Researcher: The target is a DUF4019 domain-containing protein from Chryseobacterium, possibly just one domain of it.

Target sequence: MKIYITLSLLFLLLSCDFKTFRENNSQDIKEAEKVTESYYSLVEKGDKEELLKLFSKDFFESSDKNAVESVIDWQIQESKKPNYTYTLIDSQTLVEEGTDAKSEYVLTYSVQREFKTKDKITLIKENDDKIRIFKYEMTSEERK

Starting minibinder, 63 residues: QPLSDFERFRRAAVELLNEILGEDVEELFDAGDVTHLSLSVDPDPDAPTGVTVTIEPADEAEQ

Here is the predicted structure of the unmutated complex.
């Protein structure tokens, strides 16, 4: 009887217990939704200064702030037109626990402007424990 | 004829990029074969504007 085979299986099971991941946890989704709902509320208010604060701090170190502001200005303009709505249609979250843990939140909205797009918002949790927007992607497809 | 949501988005994207880049980019958006368009704001070191546009045909070969 080989006792070390049994002990080897026990060590493998213990090793798996040292990594913890939460996937699509309802509370993690709610936390991300607070940020994306604030985003659209600020868009409707036209408060560009507060909108920019929702973006990752590292975002503007590598990006042309004027280009990002042009996109935001356009979104604010479109939000003032009739029938502007936004609806959460998908959420994907993965929260890591441990050293150098990463948290990623991907929320997808159906946004009606003069036209409809799927707007995918990628958020990250930064070192100050705040969830901030890292990417905003608007997509449309032509049906055949 | 009324414009589709896709065509309206494509036109808005062209206008935004023309403003950001200071040049006419409409020929890059020739919609002959384009069925998928995304415009994103992200930190891409290869796109120093922080604004990226992806244009591709939707993959329809494998149904």
């Amino acid at each position: 009887m080989k006792i070390y085979i049994t002990l080897s299986l026990l060590f493998l099971l213990l090793s798996c217990d040292f990594k913890t991941f939460r996937e699509n946890n309802s509370q993690d989704i709610k936390e991300a939704e607070k940020v994306t709902e604030s985003y659209y509320s600020l868009v409707e208010k036209g408060d560009k200064e507060e909108l920019l604060k929702l973006f990752s701090k590292d975002f503007f170190e590598s990006s042309d702030k004027n280009a990002v502001e042009s996109v935001i200005d356009w979104q604010i303009q479109e939000s003032k037109k009739p029938n502007y709505t936004y609806t959460l249609i998908d959420s994907q979250t993965l929260v890591e626990e441990g050293t150098d843990a990463k948290s990623e939140y991907v929320l997808t909205y159906s946004v009606q402007r003069e036209f409809k797009t799927k707007d995918k918002i990628t958020l990250i949790k930064e070192n100050d424990d705040k969830i901030r927007i890292f990417k905003y992607e608007m997509t449309s497809e032509e049906r055949k | 004829q009324p414009l589709s949501d896709f065509e309206r988005f494509r036109r808005a994207a062209v206008e935004l990029l023309n403003e950001i880049l200071g040049e006419d980019v409409e020929e890059l958006f020739d919609a002959g074969d384009v069925t998928h368009l995304s415009l994103s704001v992200d930190p891409d070191p290869d796109a120093p504007t922080g604004v990226t546009v992806t244009i591709e045909p939707a993959d329809e070969a494998e149904q």

Where does it sit?

Modeller: Its first strand pairs with the target's strand around Y136 and M138, while its first helix lies against target W74 and F115. All structures and binding effects here are computed estimates that await experimental confirmation.

Researcher: Each round alters the running best, initially the starting binder. Predicted binding after E19Q+I20A?

Modeller: Down. Binder helix residue I20 touches target A67 and S70, whereas alanine reaches only A67. Q19 loses glutamate's faint contact with target S70. Thinner helix packing may be the cost.

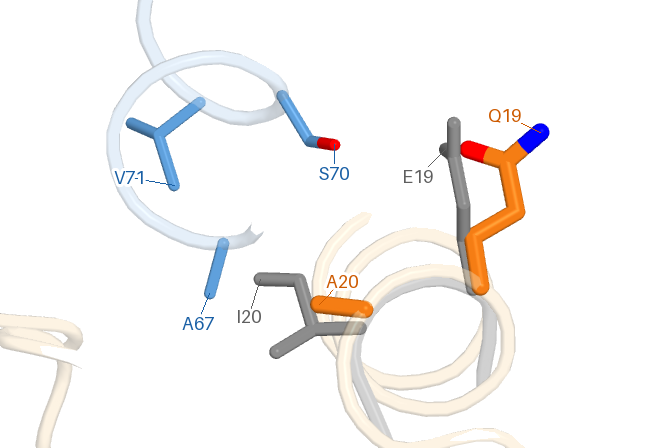
E19Q+I20A near target A67, S70 and V71, with old side chains gray, new ones orange and target residues blue. Each close-up shows one of several predicted models, with close polar atoms joined by dashes; a bond that most other predictions lack is treated as absent in the text.

Researcher: Would D5L+H36L be a step backward?

Modeller: Yes, predicted binding worsens greatly. Helix residue D5 originally rests against target F115 and K116, and strand residue H36 hydrogen-bonds to target E141. Leucines may suit these partly charged surroundings poorly, but the variant has no reliable placement to inspect.

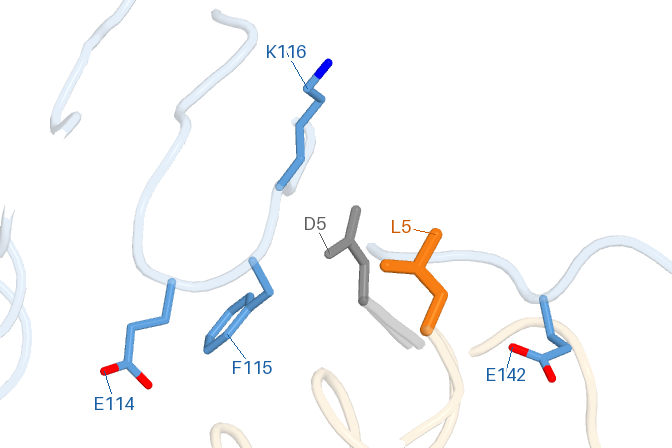
D5L overlaid on the earlier pose, near target F115 and K116.

Researcher: Estimate whether V41A+T49M improves, impairs or maintains binding.

Modeller: Likely impairs. On the binder's strand, V41 contacts target F59, V68 and V71. Alanine's backbone bonds to target F134 instead of Y136, suggesting that the strand slips without enough hydrophobic bulk. Loop residue M49 still touches target D64 but loses threonine's backbone bond there.

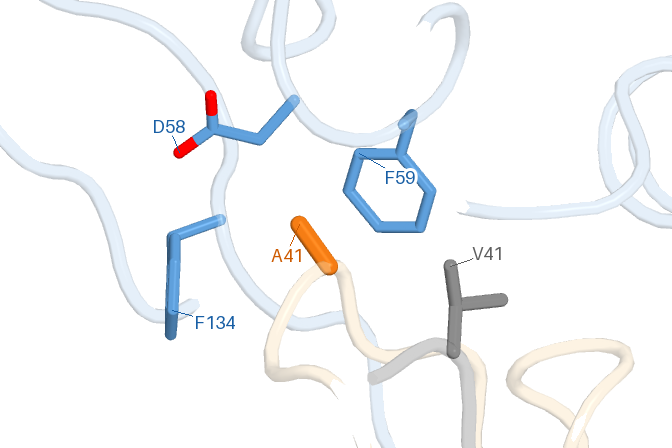
V41A near target D58, F59 and F134, with the old binder overlaid on the new pose.

Researcher: Predicted binding after D5W+H36S?

Modeller: Sharply down, with no dependable pose. Tryptophan puts a bulky ring where D5 meets target F115 and K116, and serine shortens the side chain lying against target E141. These positions again change together, so their effects cannot be separated.

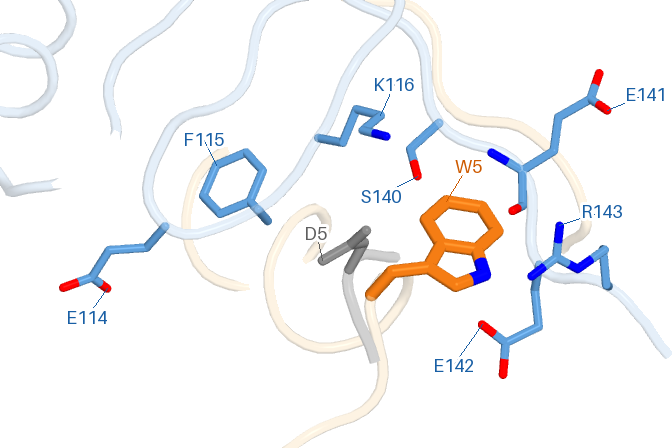
D5W overlaid on the earlier pose, near target F115, K116 and E142.

Researcher: Would A12L+I20A set the binder back?

Modeller: Yes, a large predicted setback, leaving its placement uncertain. Helix residue A12 nestles against target W74 and F115, where leucine may not fit. I20A shortens the contact with target A67 and S70, but its earlier appearance was less damaging, so I suspect crowding at 12.

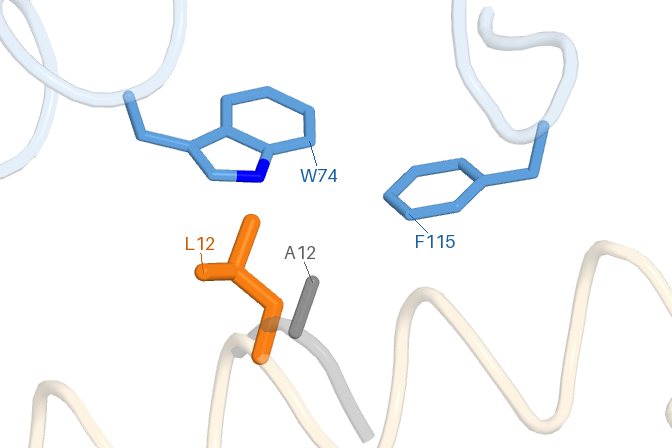
A12L beside target W74 and F115.

Researcher: How do you estimate P43M+G50S affects binding?

Modeller: It likely impairs it severely. Strand residue P43 sits against target F59 and F134, and loop residue G50 skims target S63, D64 and V68. Losing proline's rigidity or glycine's flexibility could distort this region, though no convincing pose emerges to check that.

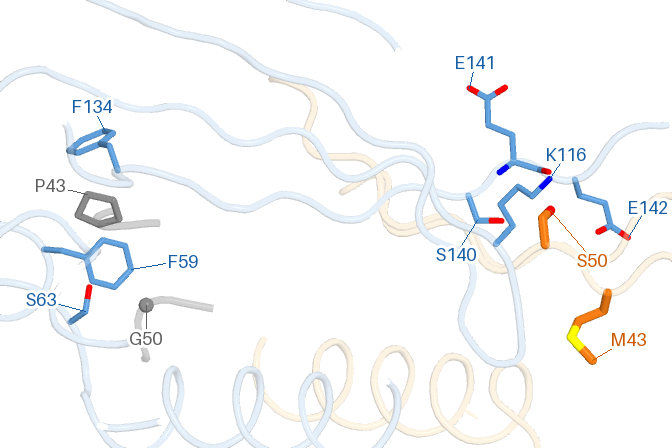
P43M+G50S overlaid on the earlier pose, with target F59, S63 and F134.

Researcher: Predicted binding after L16M+E60A?

Modeller: Down. Helix residue L16 touches target W74, and methionine adds V71. Loop position 60 has no lasting contact either way. Elsewhere, binder F6 trades target S140 and E141 for R143. These contacts do not clearly explain the decline.

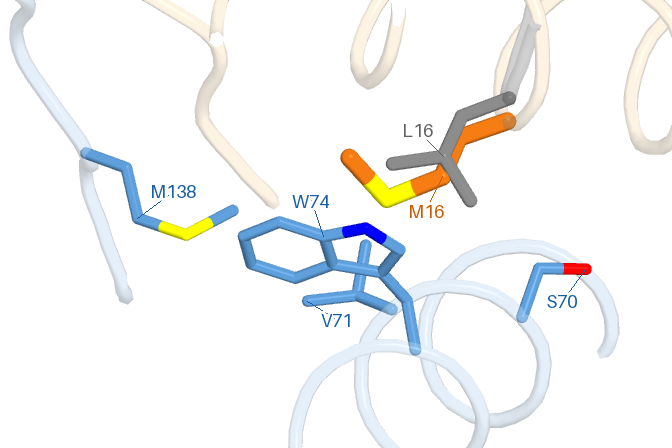
L16M near target V71 and W74.

Researcher: Would R8K+V41L be a step backward?

Modeller: No, a predicted step forward, and it becomes the running best. In the helix, K8 preserves arginine's contact with target F115 and its hydrogen bond to the E114 backbone. L41 keeps its backbone bond to target Y136 and touches F55, V68, V71 and Y136. Fuller hydrophobic packing plausibly helps, consistent with the alanine result, although neither replacement is isolated.

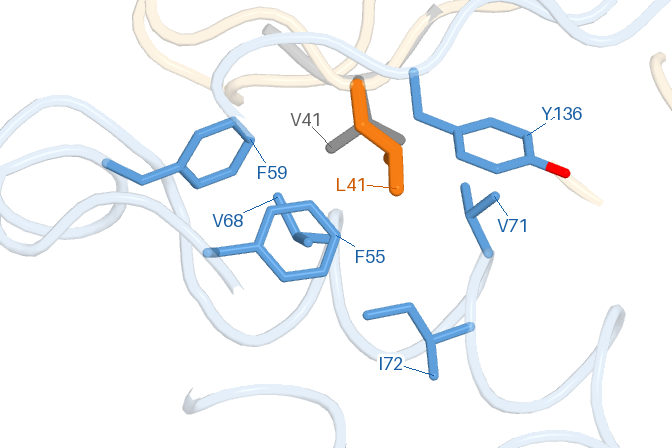
V41L among target F55, V68, V71 and Y136.

Researcher: What is your estimate for H36Y+D42A?

Modeller: It likely improves binding, and both replacements carry forward. Tyrosine gives up histidine's hydrogen bond to target E141 but lies across both T139 and E141. Strand residue A42 still touches target K135, without aspartate's salt bridge. Broader ring contact may outweigh these exposed polar bonds, which compete with water.

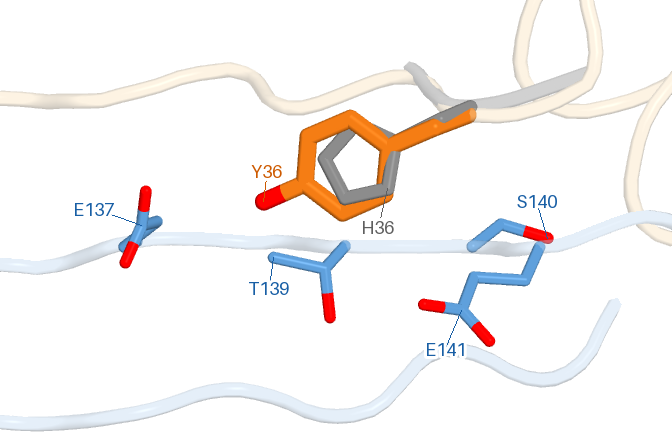
H36Y beside target T139 and E141.

Researcher: Predicted binding after L37Q+T49N?

Modeller: Down. The binder shifts, and Q37 meets target D64 instead of making leucine's backbone bond with S140. N49 loses threonine's contacts with target D64 and A67. Binder T35 also unpairs from target E142, so disrupted strand pairing is a plausible cause.

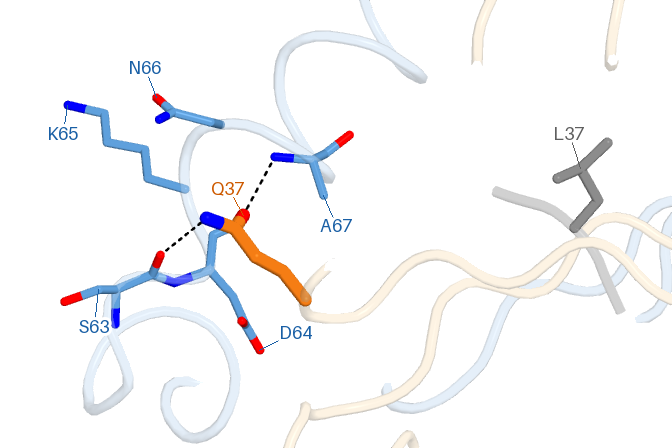
L37Q near target D64, with the old binder overlaid on the new pose.

Researcher: Would D33I+L39V lose ground?

Modeller: Yes, predicted binding worsens. Isoleucine cannot keep loop residue D33's salt bridge to target K144. On the strand, V39 retains the backbone bond with target M138 and touches that residue, but lacks leucine's reach to V71. Either loss could matter.

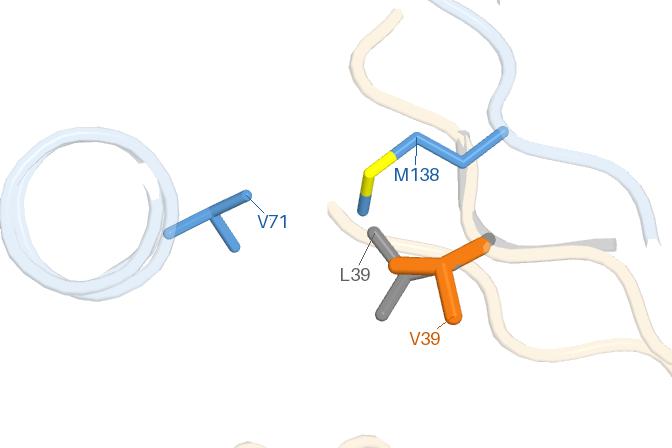
L39V near target V71 and M138.

Researcher: Estimate the effect of F6D+P43F.

Modeller: It likely impairs binding greatly. Helix residue F6 covers target S140, E141 and E142, while aspartate only grazes the first two and brings negative charge toward glutamates. F43 enters the target's hydrophobic patch, including F55, V68 and V71, but the strand pairing slips: binder L41 now bonds to target M138. Filling that patch apparently cannot compensate.

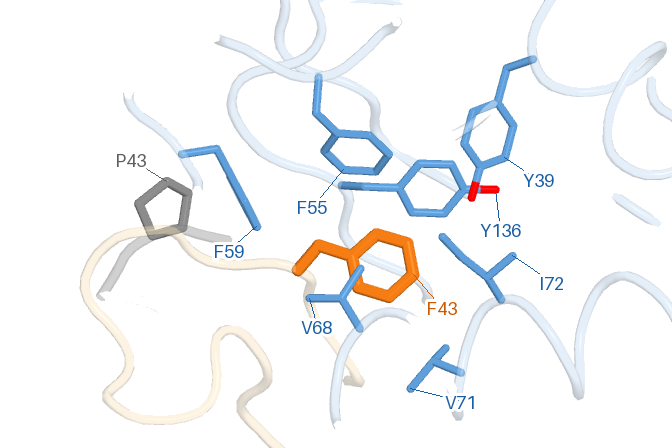
P43F among target F55, F59, V68, V71 and Y136, with the old binder overlaid on the new pose.

Researcher: Predicted binding after V34A+S38R?

Modeller: Up, giving a new running best. Loop residue V34 has no persistent contact, whereas A34's backbone hydrogen-bonds to target R143. Strand residue R38 bonds to target T139, replacing serine's bond to E137. Extra loop anchoring may help, as might positive charge near the target's glutamates, though no salt bridge appears for R38.

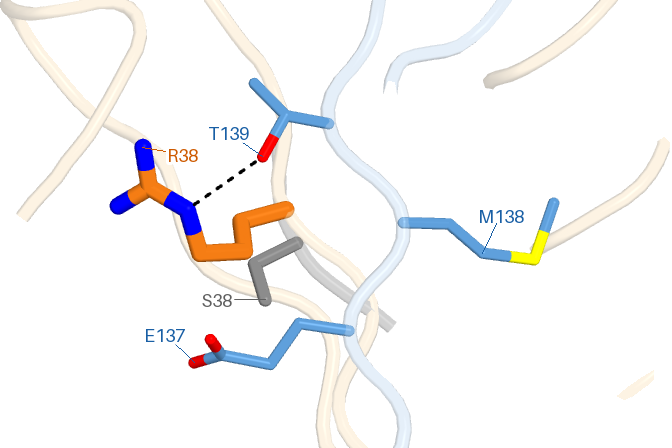
S38R near target E137 and T139.

Researcher: Would E15R+E62A be a step backward?

Modeller: No, more like standing still in the predictions, so neither is kept. Helix position 15, previously without stable contact, gains a salt bridge to target E78 but approaches positive K81, and these may cancel. In the binder's tail, A62 contacts target K118 and T139, where glutamate only brushes K118.

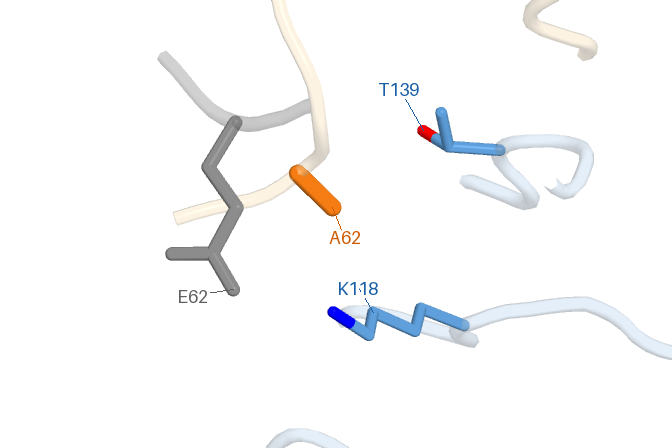
E62A beside target K118 and T139.

Researcher: Estimate whether E26A+E62A changes binding.

Modeller: It likely maintains it, leaving the running best unchanged. Loop position 26 stays clear of the target, and 62 swaps a glancing contact with target K118 for one with T139. Both seem peripheral.

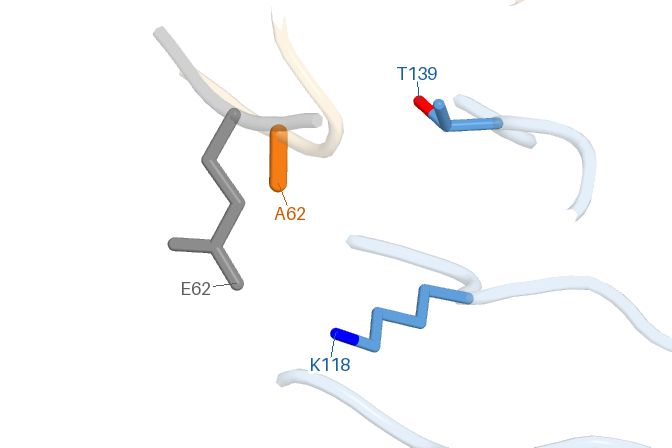
E62A near target K118 and T139.

Researcher: Predicted binding after E15R+L16I?

Modeller: Flat, so neither carries forward. This time R15 merely grazes target W74. I16 keeps W74 but loses leucine's contacts with target S70 and V71, which appear dispensable in this pairing.

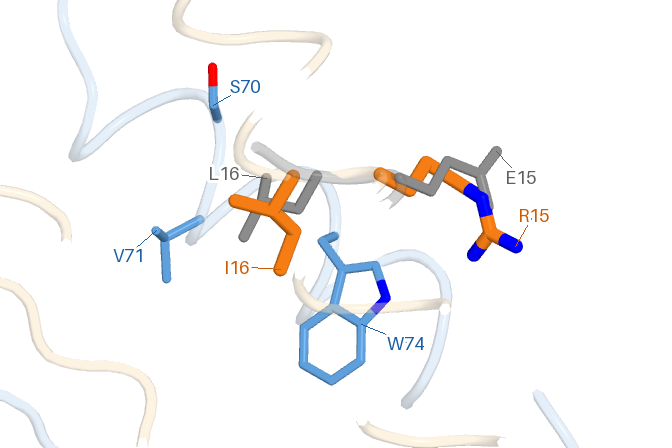
E15R+L16I near target S70, V71 and W74.

Researcher: Which design is best overall?

Modeller: The one carrying R8K+V34A+H36Y+S38R+V41L+D42A. It has a confidently modelled interface and far better predicted binding than the start.

Its sequence: QPLSDFEKFRRAAVELLNEILGEDVEELFDAGDATYLRLSLAPDPDAPTGVTVTIEPADEAEQ

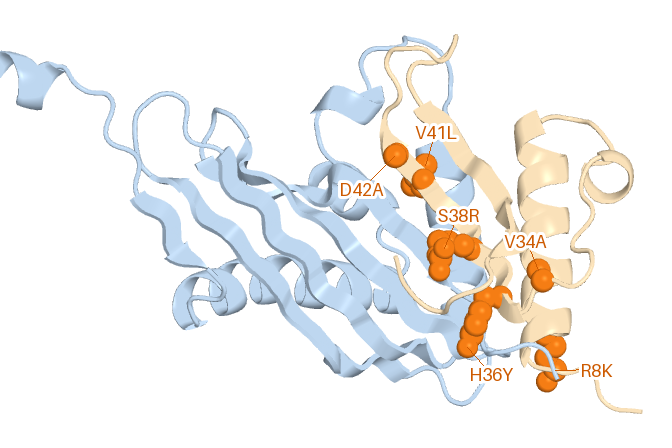
The final complex, with the target pale blue, the binder pale orange and side chains differing from the start as orange spheres.

Researcher: What does this target want from a binder?

Modeller: The predictions favor a strand whose backbone at L37, L39 and L41 pairs with target S140, M138 and Y136. They favor leucine at binder 41 against the hydrophobic patch, tyrosine at 36 across target T139 and E141, arginine at 38, and a small residue at 34 whose backbone meets target R143. On the binder's helix, they favor aromatic F6 and F9, small A12, and hydrophobic L16 and I20, with D5 and K8 beside target F115.

They argue against shrinking binder 20, 39 or 41, enlarging 12, putting an acid at 6, making 5 hydrophobic, or replacing L37, P43 or T49. Added peripheral contacts bring little. Because replacements come in pairs, each single-position preference remains an inference.